Researcher: The target is a thioredoxin domain-containing protein from Chlamydomonadales.

Target sequence: MMLAAQLERPLSQRWSRRQAVGKVVVPSLNRAPHLRKVAMMAAKVMTANVDTFTAAVAELQKAPAPHYIVFTSDNDPTTGKPWCPDCVRAVPAIHAAAARSPGTLLEVTVGPRTAWRGNPSHPFRLDPQLKLTGIPTLLAWGPSGATRRLGPELEACSSPAEVEKLLSFSAFFG

Starting minibinder: QLSEELQRIFELFLEMFRNYERSMAREYYGDGDGEYDEEFREKRKEEIRKFIREFLAMMEKLEEEERQQ

Computed backbone of the complex, before any changes:
């Protein structure tokens, strides 16, 4: 009984520094236009994998709208980069565009190459709200699921610049 | 940003592109929601990469011409 009262640890000291966030230390946005630009460009980024996806979507629905989901590959442990070359080209450009827009982006990894490639039983291929055919796939996410989708279009882009043009022309992030 | 007319052209392209992808899947695997294998997908991606590049270049040129009016 008493050992369960194992004192709430030094974590509280790290929390104390973060709890100071409640103070209004940000100067007036009218007097600091660079801070206004940063605030307008800061989108929250959440992350998930196959195992945490359902819970992460529930949390995404509570986060500031608009809501977006990008599906990408895990990193190749040998290179430290996504194992999917299309994701290497597209995902950084997607993050950059999302960062310039309001809302919340949920990044979801589909697992290692062996779990995704050639596997028709992958949960994200079977999920009727997703039905992924490839990665990267970018969704606009409404209360009842995907409302817009870019998948094969992203896979067909040969460079980050082409991805950026595609996102801009579609006004995907508004 | 794109004018209303250019946005409409772009949206038509996306719809035609998706219809093309669905049609190719049905033709290759029948009338069901067949799964693509990786080799088939990579071959198809190579076939359309040139088209996507040319389309994006055309849209960029049209956007620039519109901006200079």
């Amino acid at each position: 009984m008493m050992l369960a009262a194992q004192l709430e640890r030094p974590l509280s000291q790290r929390w104390s520094r973060r709890q100071a966030v409640g103070k209004v230390v940000v100067p007036s946005l009218n007097r600091a236009p660079h801070l206004r630009k940063v605030a307008m460009m800061a989108a929250k980024v959440m992350t998930a994998n196959v195992d945490t996806f359902t819970a992460a979507v529930a949390e995404l629905q509570k986060a500031p709208a608009p809501h977006y989901i990008v599906f990408t590959s895990d990193n190749d442990p040998t290179t430290g980069k996504p194992w999917c070359p299309d994701c290497v080209r597209a995902v950084p450009a997607i993050h950059a565009a999302a960062a310039r827009s309001p809302g919340t982006l949920l990044e979801v990894t589909v697992g290692p190459r062996t779990a995704w490639r050639g596997n028709p039983s992958h949960p994200f291929r079977l999920d009727p709200q997703l039905k992924l055919t490839g990665i990267p796939t970018l969704l606009a996410w409404g209360p009842s699921g995907a409302t817009r989708r870019l998948g094969p279009e992203l896979e067909a882009c040969s460079s980050p610049a082409e991805v950026e043009k595609l996102l801009s022309f579609s006004a995907f992030f508004g | 940003q794109l004018s209303e007319e250019l946005q409409r052209i772009f949206e038509l392209f996306l719809e035609m592109f998706r219809n093309y992808e669905r049609s190719m899947a049905r033709e290759y695997y029948g009338d069901g929601d067949g799964e693509y294998d990786e080799e088939f997908r990579e071959k198809r991606k190579e076939e359309i990469r040139k088209f996507i590049r040319e389309f994006l270049a055309m849209m960029e040129k049209l956007e620039e011409e519109e901006r200079q009016q």

Modeller: All structures and binding effects here are computed predictions, not experimental measurements.

Researcher: What does E60N do, in the binder's second helix?

Modeller: It is expected to hurt binding. Glutamate forms a salt bridge with target K165, which neutral asparagine cannot replace. The variant has no reliable docked position, so that explanation is an inference.

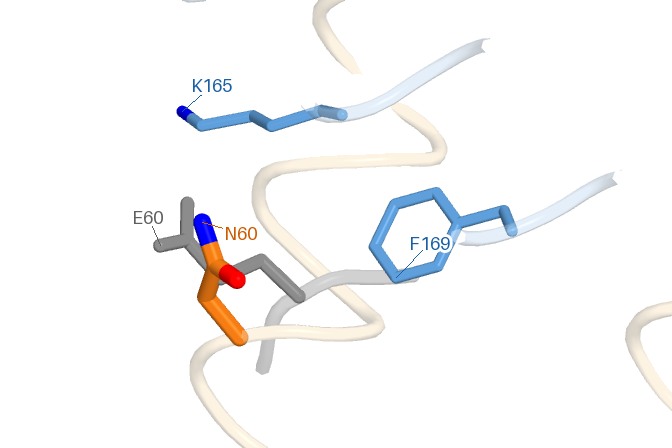
E60N on the earlier pose beside target K165 and F169, with the old side chain gray, the new one orange and target residues blue. In every panel, a dashed line is a polar contact in that particular model; a bond that most other predictions lack is treated as absent in the text.

Researcher: And R53K, on the same helix?

Modeller: Predicted binding holds steady. Lysine keeps the salt bridge to target E162 but loses arginine's packing there and its hydrogen bond to target S158, while binder E60 picks up target F169. The starting design remains the baseline.

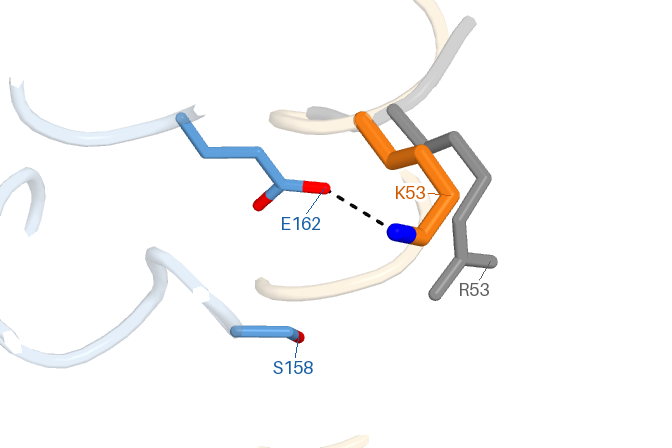
R53K near target S158 and E162.

Researcher: What about I48G, also in helix 2?

Modeller: This swap is predicted to boost binding greatly and becomes the baseline. Both residues only graze target A156, but the binder shifts: I52 reaches target C157 and L56 reaches target L166, while R49 loses its bridge to target D86. Removing bulk may let the helix settle more snugly.

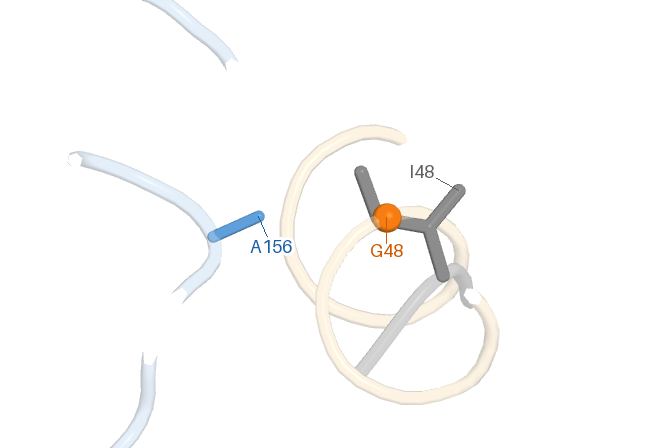
I48G beside target A156.

Researcher: How does E5V fare, in helix 1?

Modeller: Affinity is expected to stay about level. Neither residue makes a lasting target contact, although the binder moves and its L56 leaves target L166. The swap is dropped.

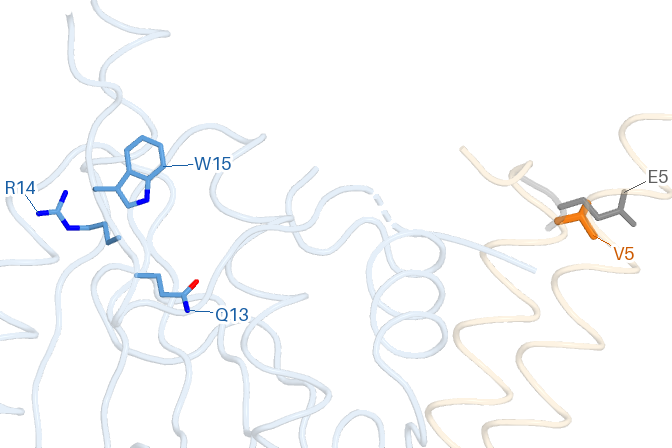
E5V with target Q13, R14 and W15.

Researcher: And I9M/E11A, along that helix?

Modeller: The pair is predicted to diminish binding. Position 9 has no stable contact either way, and alanine gives up glutamate's faint touch on target R148. Binder L14 and R18 gain contacts as I52 leaves target C157. Neither swap can be blamed alone.

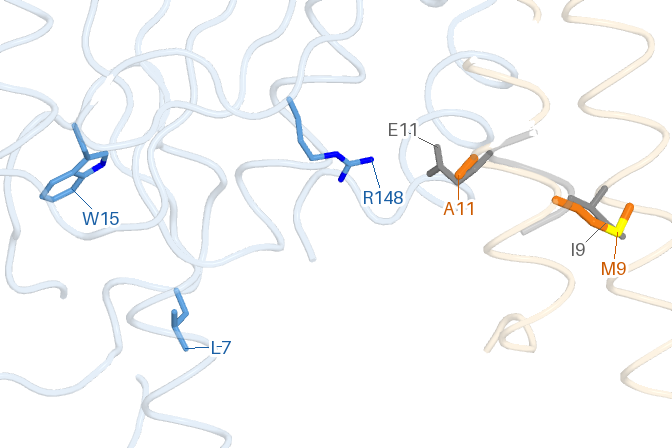
I9M/E11A with target L7, W15 and R148.

Researcher: What happens with F10V/L56D, one in each helix?

Modeller: Expected affinity is sharply reduced. In the baseline, F10 rests against target L166, F169 and S170, and L56 against target E162, K165, L166 and F169. Shrinking one and charging the other probably spoils this largely hydrophobic patch, though no dependable placement emerges to confirm it.

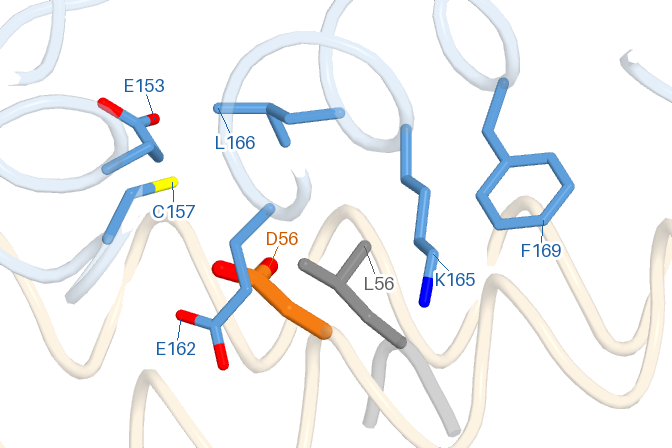
L56D on the earlier pose, near target E162, K165, L166 and F169.

Researcher: What does E4F do, early in helix 1?

Modeller: It is expected neither to help nor to hurt, and is not kept. The aromatic ring finds no steady partner, just like the glutamate, although binder R49 regains its bridge to target D86.

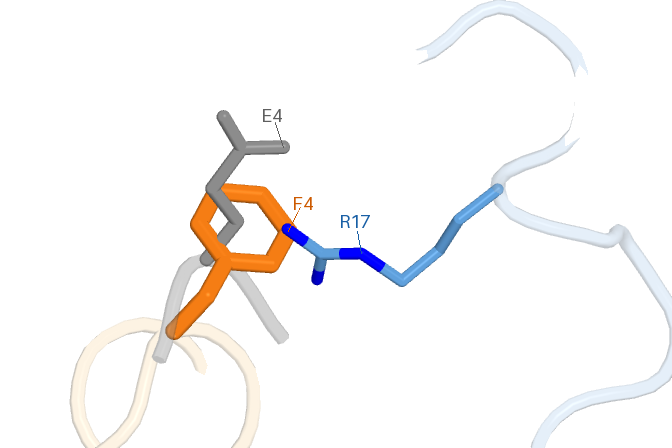
E4F with target R17.

Researcher: And G48F, back in helix 2?

Modeller: Phenylalanine is predicted to diminish binding. It packs against target P152, but the binder shifts and its F17 loses that same proline, a change that comes despite new salt bridges from binder R41 and R49. With both isoleucine and phenylalanine trailing glycine, this spot seems to favor minimal bulk.

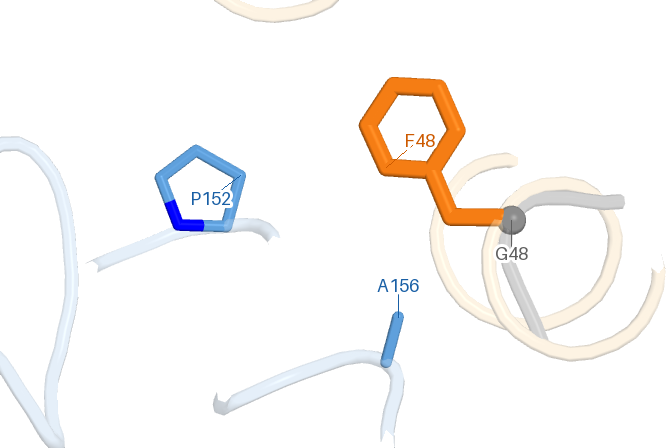
G48F beside target P152 and A156.

Researcher: How about E63P/E66Q, late in helix 2?

Modeller: Together they are expected to hurt binding badly. Position 63 loses a glancing contact with target F169, position 66 has no firm partner either way, and binder I52 slips off target C157. Proline may disrupt the helix, but this step cannot isolate it.

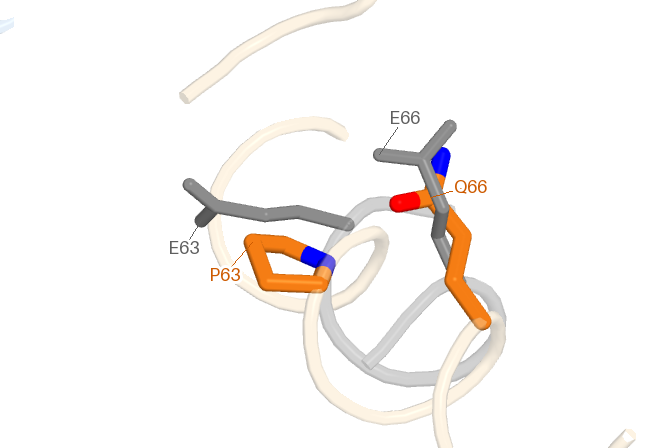
E63P/E66Q, with no target residue close enough to draw.

Researcher: And Y20W/E66H, one per helix?

Modeller: The prediction is diminished binding. Neither position holds the target before or after. As the binder moves, R18 gains a hydrogen bond to the backbone of target R149 and I52 loses target C157, which leaves the cause unclear.

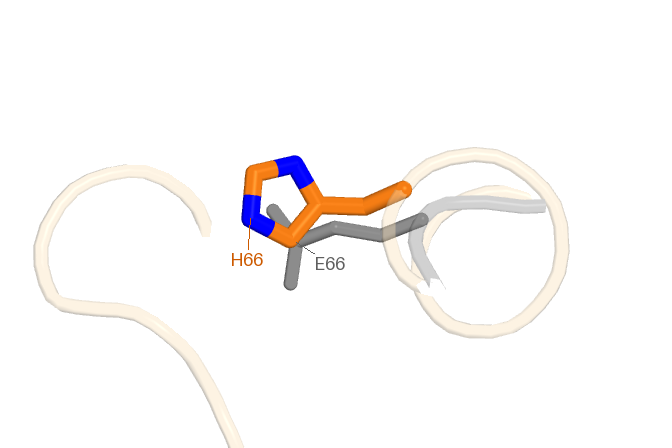
E66H, with no target residue within drawing range.

Researcher: What comes of L6M, in helix 1?

Modeller: It is expected to reduce affinity. Neither side chain engages the target consistently, and binder I52 gains packing on target E153 in a shifted pose. The contacts do not explain the decline.

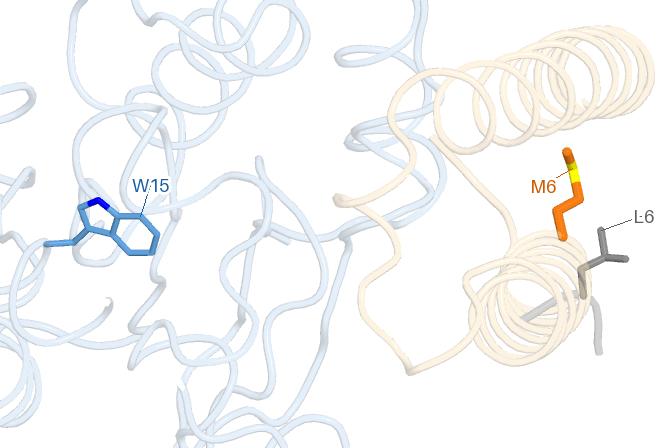
L6M with target W15.

Researcher: What about L56V, in helix 2?

Modeller: Valine is expected to hurt binding. Leucine spans target E162, K165, L166 and F169, whereas the shorter valine reaches only K165. Binder R41 and R49 gain salt bridges, but reach across this patch apparently matters more. The baseline still carries I48G alone.

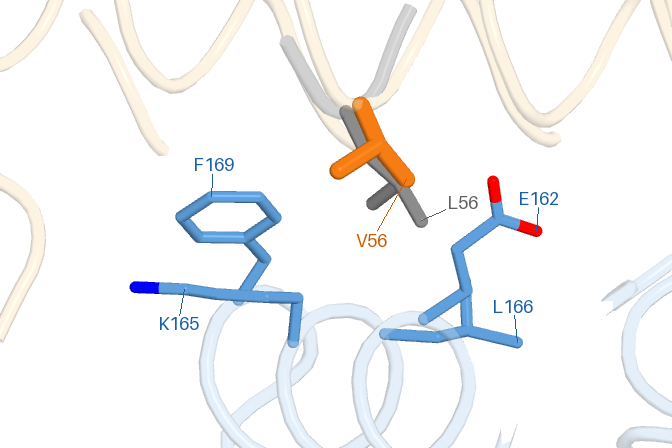
L56V with target E162, K165, L166 and F169.

Researcher: And R41N, earlier in that helix?

Modeller: A boost in binding is predicted, and the swap joins the baseline. Arginine sits near the target's positively charged R117, so neutral asparagine plausibly relieves repulsion without making a steady contact itself. Binder R49 also recovers target D86, while I52 lets go of target C157.

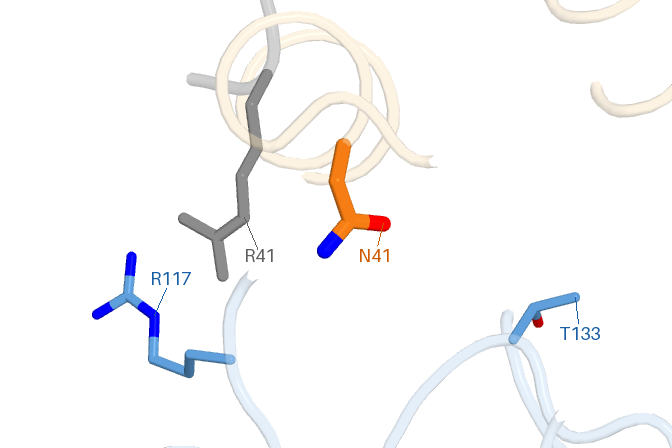
R41N near target R117 and T133.

Researcher: How does F17W/K45S fare, across the two helices?

Modeller: This pair is predicted to diminish binding substantially. Tryptophan keeps target P152 and E153 and adds A156, but serine forfeits the salt bridge to target D86. Binder R49 loses D86 too, and F10 leaves target L166, although Q7 gains hydrogen bonds to the target backbone. The lost bridges may matter, but the swaps' effects cannot be separated.

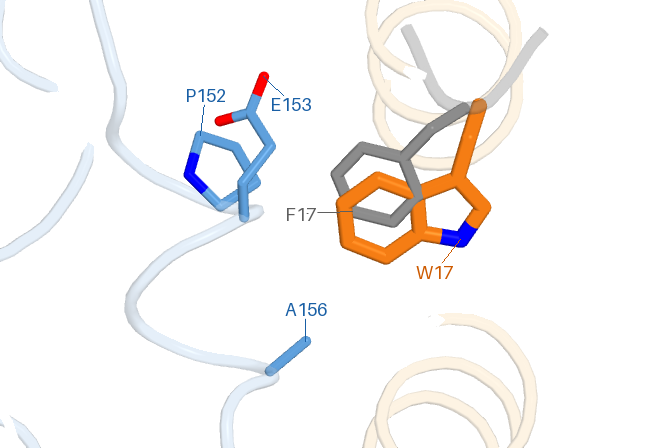
F17W against target P152, E153 and A156.

Researcher: And L2V/E38D, in the opening loop and helix 2?

Modeller: They are expected to enhance affinity, and both enter the baseline. Valine still packs against target F169, and aspartate keeps the salt bridge to target R117 while shedding glutamate's packing there. Binder Q7 gains target A171 and E63 gains target F169. Shorter side chains may allow a closer fit, though neither earns the credit alone.

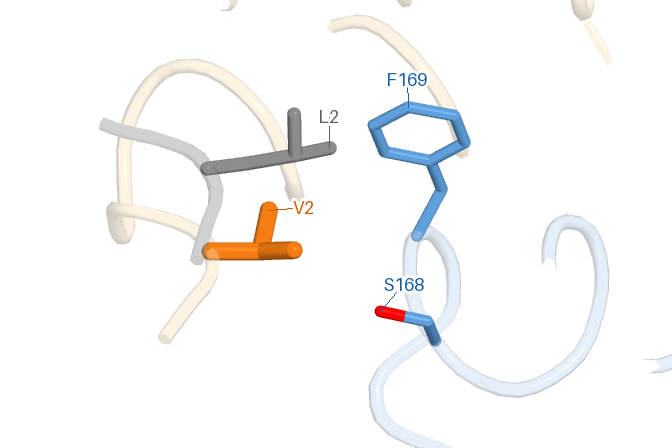
L2V beside target S168 and F169.

Researcher: What does Y36L do, in the loop between the helices?

Modeller: Predicted affinity barely changes. Tyrosine lies against target P120 and R125, and leucine against target G118 and P120, seemingly an even trade. Tyrosine stays.

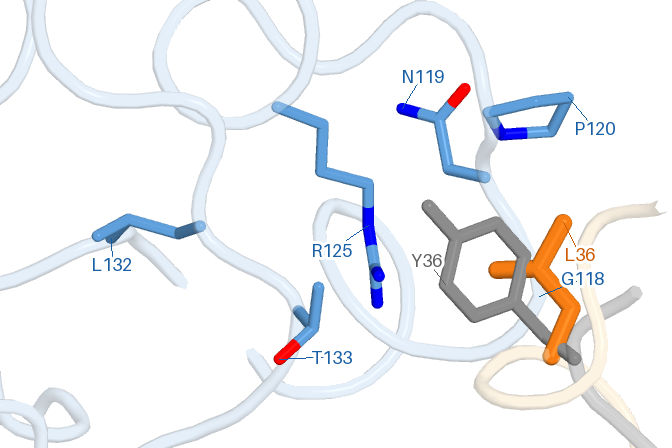
Y36L with target G118, P120 and R125 among its neighbors.

Researcher: Which design comes out best overall?

Modeller: The one carrying L2V/E38D/R41N/I48G, which has a confidently modelled interface and is predicted to bind far better than the start.

Final sequence: QVSEELQRIFELFLEMFRNYERSMAREYYGDGDGEYDDEFNEKRKEEGRKFIREFLAMMEKLEEEERQQ

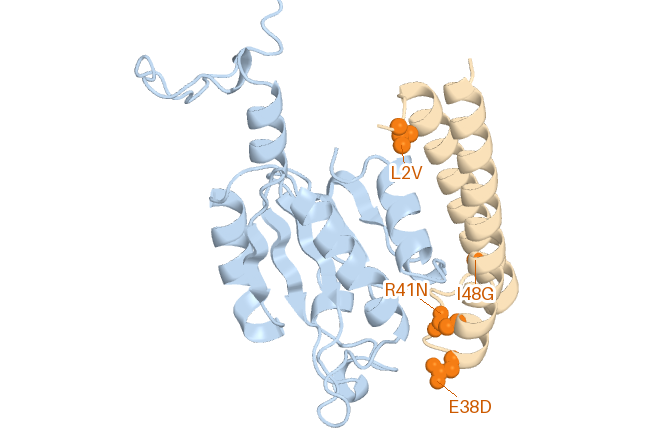
The final complex, with the target pale blue, the binder pale orange and the changed side chains as orange spheres.

Researcher: What does this target want from a binder?

Modeller: The predictions favor hydrophobic coverage of target L166 and F169, supplied by binder V2, F10, L14, L56 and M59, with leucine's reach at 56. Binder F17 and I52 cover a second patch around target P152 and A156, where position 48 does best as glycine.

Around these patches, the models favor complementary charges: acidic binder residues at 60 and 38 for target K165 and R117, lysine at 45 for target D86, and arginine or lysine at 53 near target E162. They argue against bulk at 48, a positive charge at 41 and a shorter side chain at 56. Charge at 56 and proline at 63 also look risky, though each appears only alongside another swap.